# Mutations in a minibinder against a Mycoplasma anserisalpingitidis monooxygenase

The starting design is a 91-residue minibinder that sits with one strand and one helix against its target, the antibiotic biosynthesis monooxygenase of Mycoplasma anserisalpingitidis. All structures and binding effects described here come from computational prediction, not laboratory testing.

Target sequence: MELTFIIHYTGKNGDALKFAKEMTESGIVGRIRSKEGNLQYQYYESYDDKETIILIDRWKNQEALDLHHDSTELEEILKLRKKYNLSLKADKYIPDNQTITTKDQKFINV

Starting binder sequence: SEQRERIERTIERLEELLERRAARRAAAGEPPPSHLSVEVDADGVPDDSEDERAFAISILYMRGEARSDPDLAERILRRMLERLERDEAER

Predicted complex (target, then binder):
């Protein structure tokens, strides 16, 4: 079963954005995206809170996620998070396997 | 190291207890949660969730912290374990 995390990183003085830039420019993000089982690893700016950067972090299964969490990339992430003094909120979701309703079917291009 | 071994044993025990509780909930027909949430402060400390099902997320973050701040990780993980063991004893 795939795993989806939506993570809100919040800091001060633009530090969450600086964190996301360093994650990207240092090559950490590219290495994570290249891992077997990474489906998405993507940062977004929060329109409603300029101090918050949102990460969508998706993995094909628990095994792929566990391997990532044993990696040197995880250590690099934790160092940068502490460097920028960020707090976070992690929201875990599982896929909805229910049949799409007839109201919704009109808007889905399948 | 001895501390690293203690942390791993604490995690194994936590996961064992959580798995047993999940099995009991499944046997009682309780659906698994579709959403779980944890907040982690800037020091790396996860919030005190009243929902033990969120402990899996907290353990995930504490596995990462054990590499950079093992004293913090051990303290938080032991606190979680003590809470679960107390709840089992009160049954």
């Amino acid at each position: 079963m795939e795993l989806t995390f939506i993570i809100h990183y919040t800091g001060k003085n633009g530090d969450a954005l600086k964190f996301a830039k360093e994650m990207t420019e240092s090559g950490i993000v590219g290495r994570i995206r290249s891992k077997e089982g990474n489906l998405q690893y993507q940062y977004y700016e929060s329109y409603d809170d300029k101090e918050t950067i949102i990460l969508i972090d998706r993995w094909k299964n628990q095994e792929a996620l566990d391997l990532h969490h044993d990696s040197t990339e995880l250590e690099e992430i934790l160092k940068l998070r502490k460097k920028y003094n960020l707090s976070l909120k992690a929201d875990k979701y599982i896929p909805d396997n229910q049949t799409i309703t007839t109201k919704d079917q009109k808007f889905i291009n399948v | 190291s001895e501390q690293r071994e203690r942390i791993e044993r604490t995690i194994e025990r936590l996961e064992e207890l959580l798995e047993r509780r999940a099995a009991r909930r499944a046997a009682a027909g309780e659906p698994p949660p579709s959403h779980l949430s944890v907040e982690v402060d800037a020091d790396g400390v996860p919030d005190d969730s009243e929902d033990e099902r969120a402990f899996a997320i907290s353990i995930l973050y504490m596995r990462g912290e054990a590499r950079s701040d093992p004293d913090l990780a051990e303290r938080i993980l032991r606190r979680m374990l003590e809470r679960l063991e107390r709840d089992e004893a009160e049954r």

The binder's first strand and the loop before it pair with the target's backbone, forming hydrogen bonds to target I94, K92, A90 and L88. The binder's second helix packs against target H69, L88, A90 and K92 and forms salt bridges with target E75, R81 and K82.

Each trial mutates the baseline, the best design so far, and is compared with it. Mutations carry forward only when they improve on the baseline.

## Trial 1: S37->G

Binder S37, in the strand, hydrogen-bonds to target D91. The prediction flags S37->G as probably much looser than the baseline. The variant has no reliable placement on the target. Glycine removes the hydroxyl and makes the backbone more flexible, and either change could undermine the strand pairing.

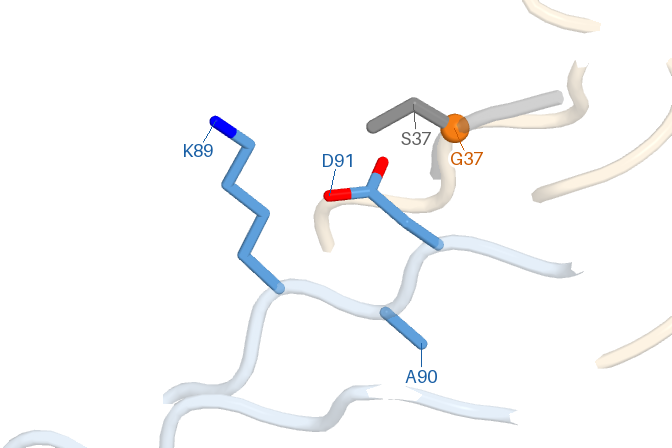
S37->G beside target K89, A90 and D91, with the old side chain in gray, the new one in orange and target residues in blue. Here and below, any dashes link polar atoms that lie close in one sampled model; the text goes by what most predictions agree on, which may be fewer bonds.

## Trial 2: A42->L

Binder A42, in the loop after the strand, packs against target N85. The predicted consequence of A42->L is greatly weakened binding. No dependable complex emerges, which suggests that this spot has little room for a side chain larger than a methyl group.

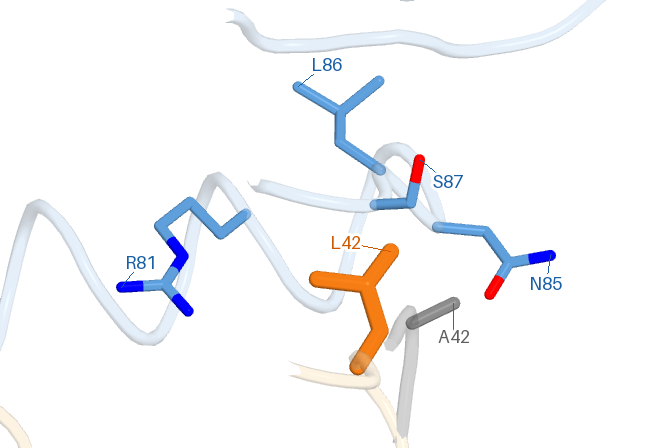
A42->L with target R81, N85, L86 and S87.

## Trial 3: P33->L and A42->D

Binder loop residue P33 grazes target I94, while A42 rests on target N85. Modeling suggests that, with both mutations, the binder loses much of its affinity. Its position becomes uncertain. Aspartate, like leucine, may crowd position 42, but losing the rigid proline could also contribute.

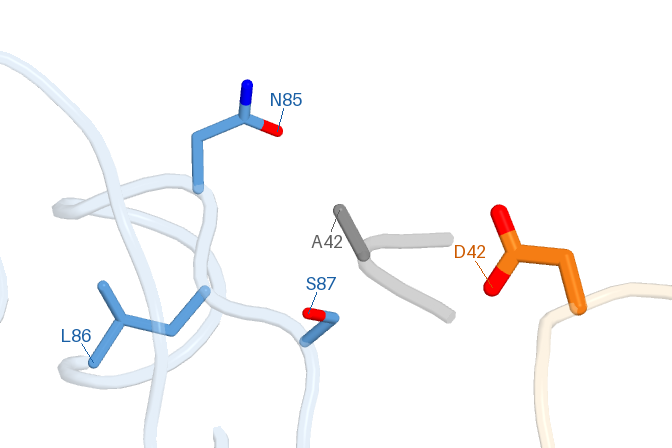
A42->D near target N85, L86 and S87, with the variant overlaid on the earlier design's pose.

## Trial 4: D41->E

Binder D41, just past the strand, hydrogen-bonds through its backbone to target R81. D41->E is flagged as probably looser than the baseline. E41 only brushes target L86 and S87, and the bond to R81 is gone. Since the charge is unchanged, the longer side chain may be shifting the loop.

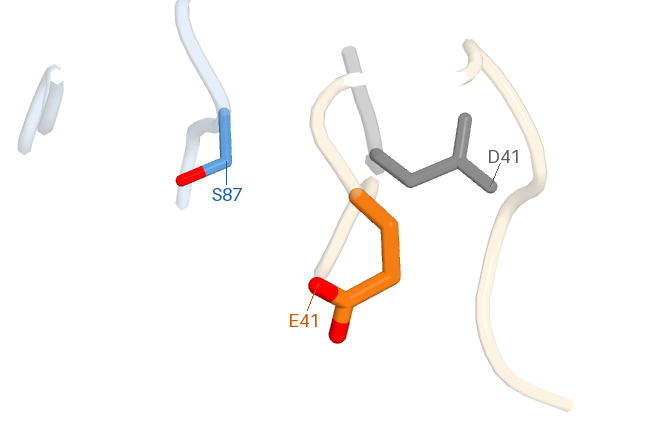
D41->E beside target S87.

## Trial 5: S34->D and I57->R

Binder loop residue S34 forms a backbone hydrogen bond with target I94, and helix residue I57 packs against target K92. The computed consequence is sharply weakened binding. The model cannot place the variant with confidence. Arginine would bring positive charge up to a lysine, a plausible cost, though the two mutations are not tested separately.

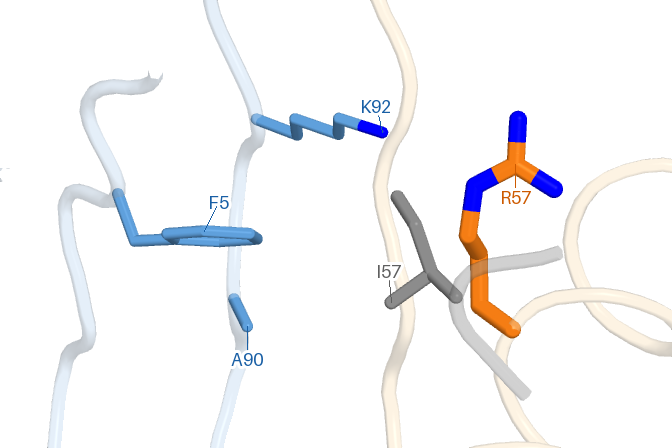
I57->R with target F5, A90 and K92.

## Trial 6: D43->V and D69->A

Binder loop residues D43 and D69 each lie in slight contact with target K82. Modeling suggests a large loss of affinity when both are replaced. No trustworthy binding arrangement remains. The pair removes negative charge near the lysine and may also reshape the loops, with neither mutation isolated as the cause.

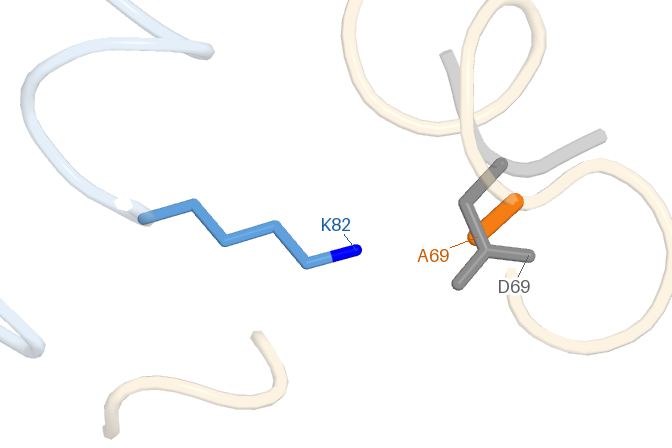
Binder D69->A beside target K82.

## Trial 7: V40->I

Binder V40, in the strand, pairs its backbone with target L88 and packs against that residue. V40->I is flagged in the model as probably tighter than the baseline. I40 keeps the same contacts, so they do not explain the gain. Isoleucine retains the beta-branching that suits strands, and its extra carbon may fill the space beside L88 better. The mutation joins the baseline.

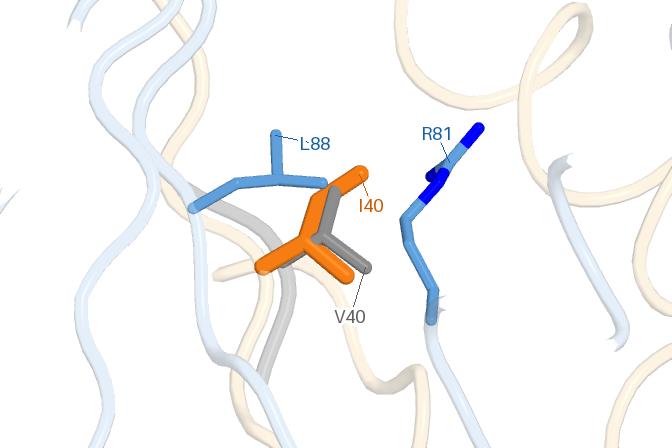
V40->I with target R81 and L88.

## Trial 8: L60->A

Binder L60, in the second helix, packs against target H69. The predicted consequence of L60->A is much weaker binding. A60 makes no lasting contact with the target, and neighboring binder Y61 trades its packing on target A90 for target L78. Alanine is probably too short to reach the histidine ring, allowing the helix to shift.

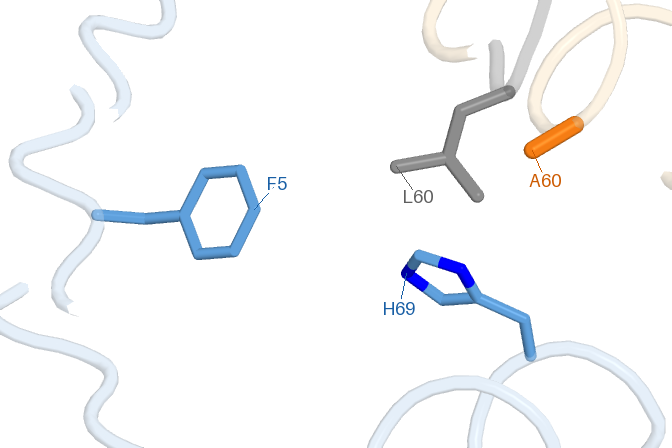
L60->A with target F5 and H69.

## Trial 9: L36->N and D43->P

Binder strand residue L36 pairs its backbone with target K92, and loop residue D43 lightly touches target K82. Modeling suggests that the double mutant loses affinity by a wide margin. Its pose is unresolved. Asparagine is less suited to strands than leucine, and proline restricts the loop, so either could be responsible.

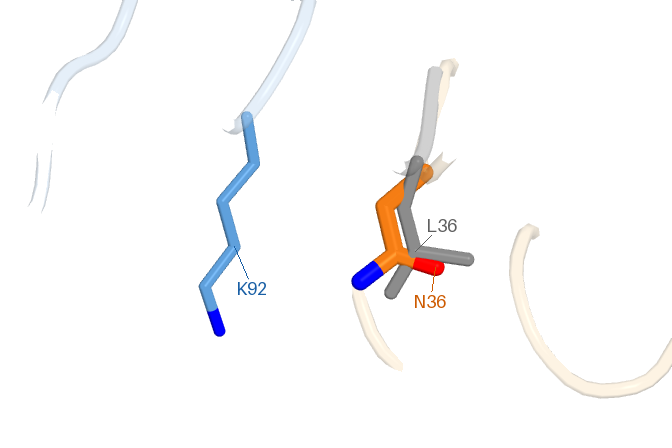
L36->N beside target K92.

## Trial 10: P33->L and L60->F

Binder P33 makes marginal contact with target I94, and L60 lies against target H69. The prediction flags this pair as probably far looser than the baseline. No convincing complex forms in the model. Phenylalanine may be too bulky or rigid beside H69, but the accompanying P33->L leaves that uncertain.

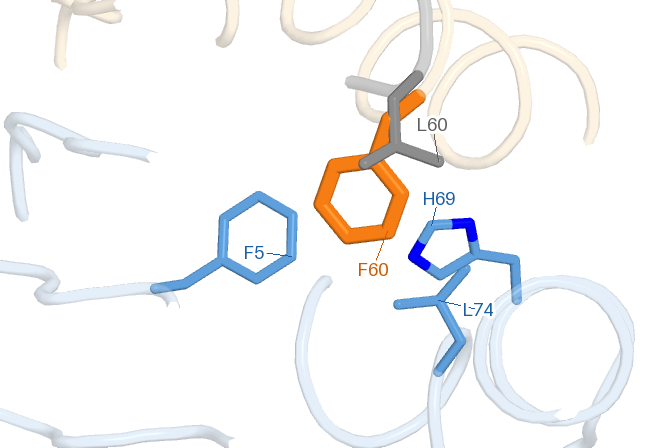
L60->F with target F5, H69 and L74.

## Trial 11: E39->T

Binder E39, in the strand, packs against target K89. The computed consequence of E39->T is preserved binding. T39 only skims target L88 and K89, while binder L60 gains packing on target L65. Threonine's preference for strands may offset the reduced contact with K89. With no clear gain, the baseline keeps E39.

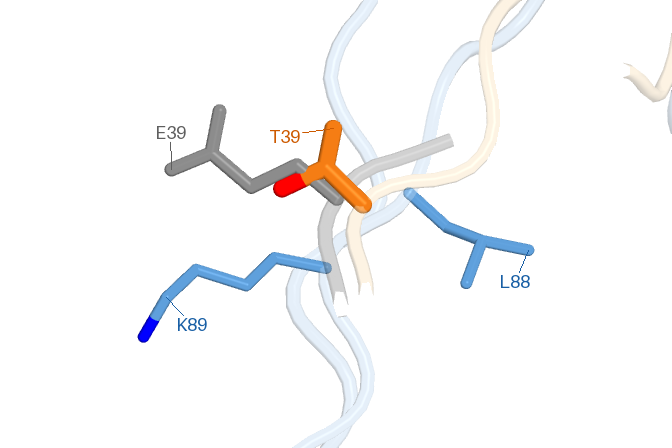
E39->T with target L88 and K89.

## Trial 12: A42->N and I57->F

Binder A42 contacts target N85, and I57 packs on target K92. Modeling suggests that enlarging both costs the binder much of its affinity. The variant cannot be positioned reliably. This again fits a shortage of room at position 42, although the aromatic ring at 57 could be equally disruptive.

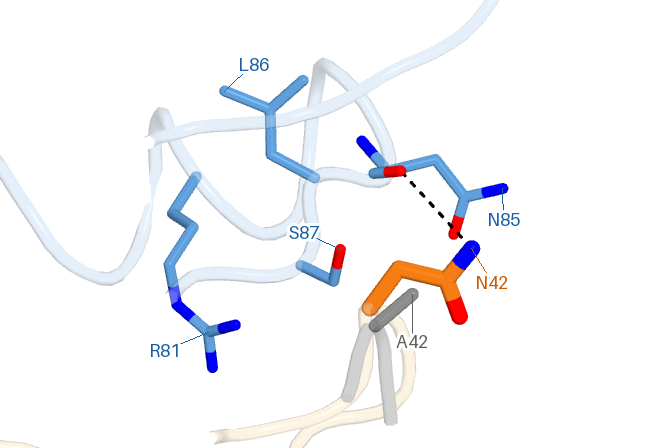
A42->N with target R81, N85, L86 and S87.

## Trial 13: G44->A

Binder G44 lies in the loop after the strand and has no persistent target contact. G44->A is flagged as probably much looser than the baseline. The predicted pose becomes unreliable, which contacts cannot explain. The loop may need backbone angles that glycine adopts easily and alanine does not.

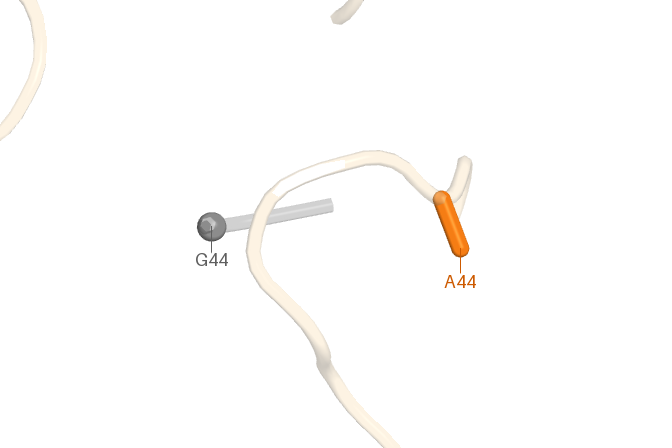
G44->A, with the variant overlaid on the earlier design's pose and no target residue near enough to draw.

## Trial 14: S68->V

Binder S68, in the second helix, makes only glancing contact with target K82. The predicted consequence of S68->V is strengthened binding. V68 packs against target L78 and K82, and binder L60 gains contact with target L65. Valine's nonpolar surface probably suits the leucine and the aliphatic stem of the lysine better than a hydroxyl does. The baseline now carries V40->I and S68->V.

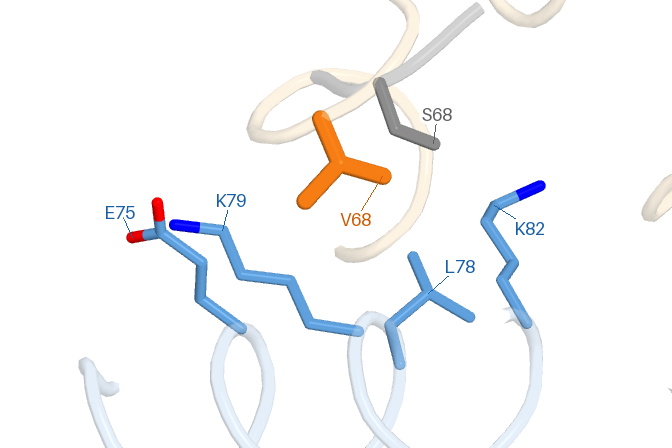
S68->V with target E75, L78, K79 and K82.

## Trial 15: R67->G

Binder helix residue R67 packs against target E75 and forms a salt bridge with it. Modeling suggests that, upon R67->G, affinity falls steeply. The binder has no well-defined position on the target. Glycine eliminates both the charge pairing and the packing, and probably destabilizes the helix as well.

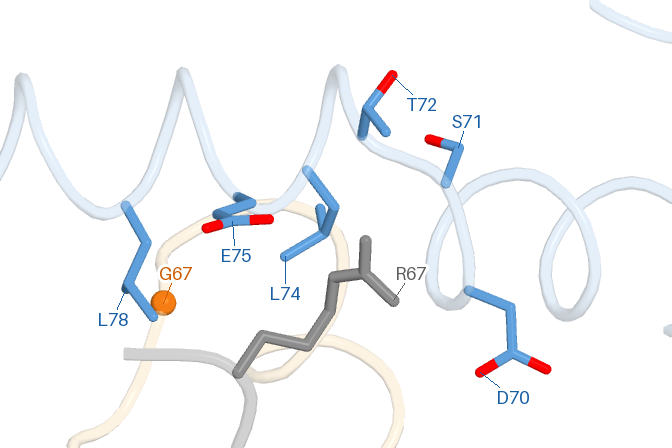
R67->G near target D70, S71, L74, E75 and L78, with the variant overlaid on the earlier design's pose.

## Trial 16: S34->R and G64->P

Binder S34 pairs its backbone with target I94, and helix residue G64 sits loosely against target H69, L74 and L78. The prediction flags the pair as probably tighter than the baseline, and both mutations carry forward.

R34 keeps the backbone bond, and P64 packs on target L74. Binder R63 gains a salt bridge with target D70, and binder R67 a hydrogen bond to the backbone of target S71. Two interactions are lost: a backbone hydrogen bond from binder D43 to target K82, and the salt bridge between binder E65 and target R81.

Proline usually disrupts helices, but here its ring may supply useful packing and reposition its neighbors. Arginine may benefit from the nearby negative charge of target D96, although no salt bridge appears. Neither mutation can be credited alone.

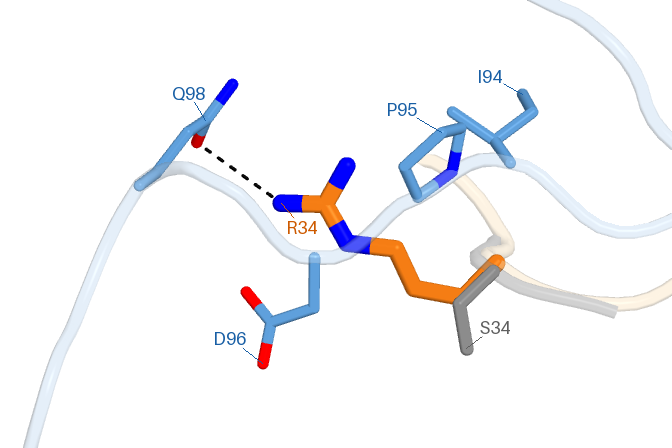
S34->R with target I94, P95, D96 and Q98.

## Trial 17: L36->V and S37->F

In the strand, binder L36 pairs with the backbone of target K92, and S37 hydrogen-bonds to target D91. The modeled consequence is severely weakened binding. No credible pose is found. Phenylalanine, like glycine earlier, lacks the hydroxyl that can bond to D91, though shortening L36 may also matter.

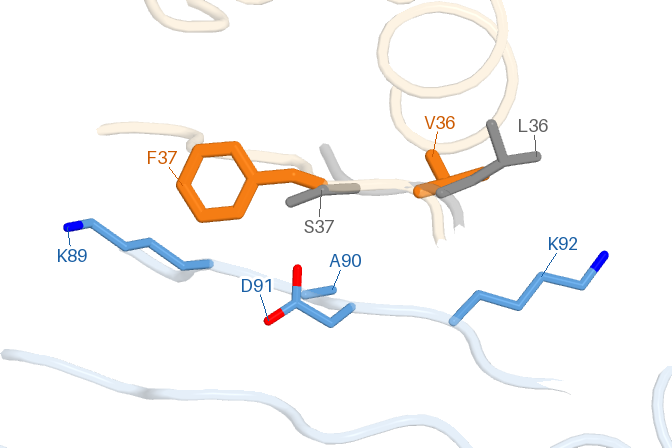
L36->V and S37->F with target K89, A90, D91 and K92.

## Trial 18: L60->A

In the current baseline, binder L60 both packs on target H69 and hydrogen-bonds to it through the backbone. Modeling suggests that L60->A causes a large loss of affinity. This time even the pose is uncertain. The mutations adopted since trial 8 apparently do not compensate for removing the leucine side chain.

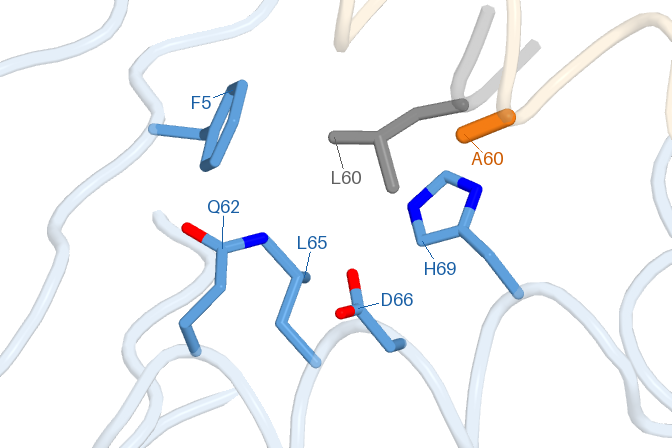
L60->A near target F5, Q62, L65, D66 and H69, with the variant overlaid on the earlier design's pose.

## Trial 19: V38->I and Y61->S

Binder strand residue V38 pairs its backbone with target A90, and helix residue Y61 packs on target L88 and A90. The pair is flagged as probably far looser than the baseline. The model settles on no dependable complex. Serine would leave a gap where the aromatic ring covers nonpolar target surface, but crowding from V38->I cannot be excluded.

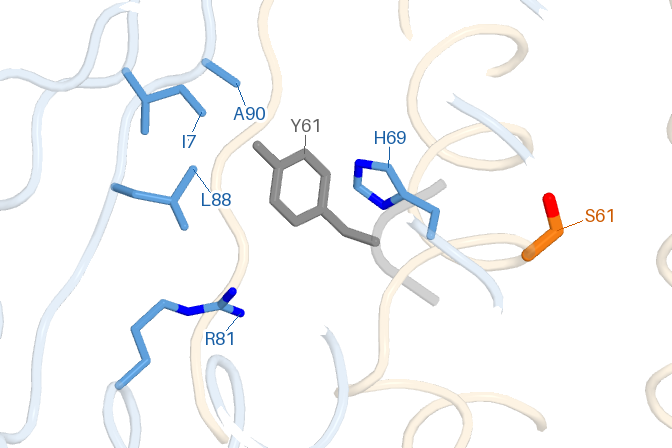
Y61->S near target I7, H69, R81, L88 and A90, with the variant overlaid on the earlier design's pose.

## The final design

The best design is the variant from trial 16, which carries S34->R, V40->I, G64->P and S68->V. It is predicted to bind far better than the starting design, with a confidently modeled interface.

Final binder sequence: SEQRERIERTIERLEELLERRAARRAAAGEPPPRHLSVEIDADGVPDDSEDERAFAISILYMRPEARVDPDLAERILRRMLERLERDEAER

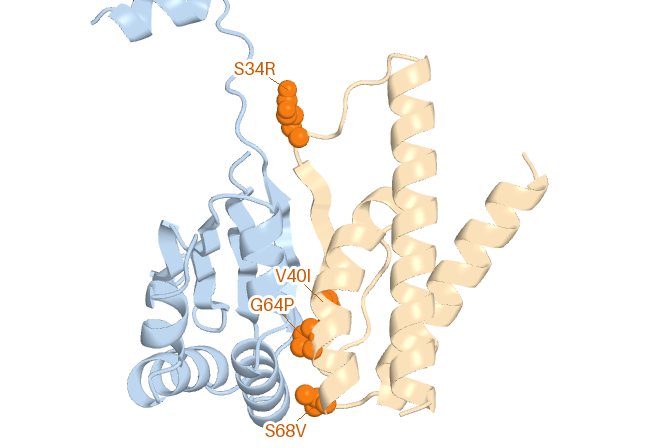
The whole final complex, with the target in pale blue, the binder in pale orange and side chains that differ from the start as orange spheres.

## What the target wants from a binder

The predictions favor a strand that pairs with the target's exposed backbone, with binder positions 34, 36, 38 and 40 bonding to target I94, K92, A90 and L88. Isoleucine is preferred to valine at 40. Binder H35 and S37 hydrogen-bond to target D91, so a small hydrogen-bond donor appears suitable at 37. Position 39 accepts glutamate or threonine.

On the helix, the predictions favor nonpolar packing bordered by complementary charges. Binder L60 against target H69 has the clearest support, along with V68, which finally packs on target E75, L78 and K79. Binder I57 covers target F5 and K92, Y61 covers target L88 and A90, and P64 meets target L74, though these positions were changed only in pairs. Binder R63, E65 and R67 form salt bridges with target D70, K82 and E75, respectively.

The changes to avoid, according to the predictions, are stripping the side chains at binder positions 37, 60 and 67, and disturbing the loop after the strand. That loop fares best with aspartate at 41, a small alanine at 42 and glycine at 44, even though the glycine has no lasting contact with the target.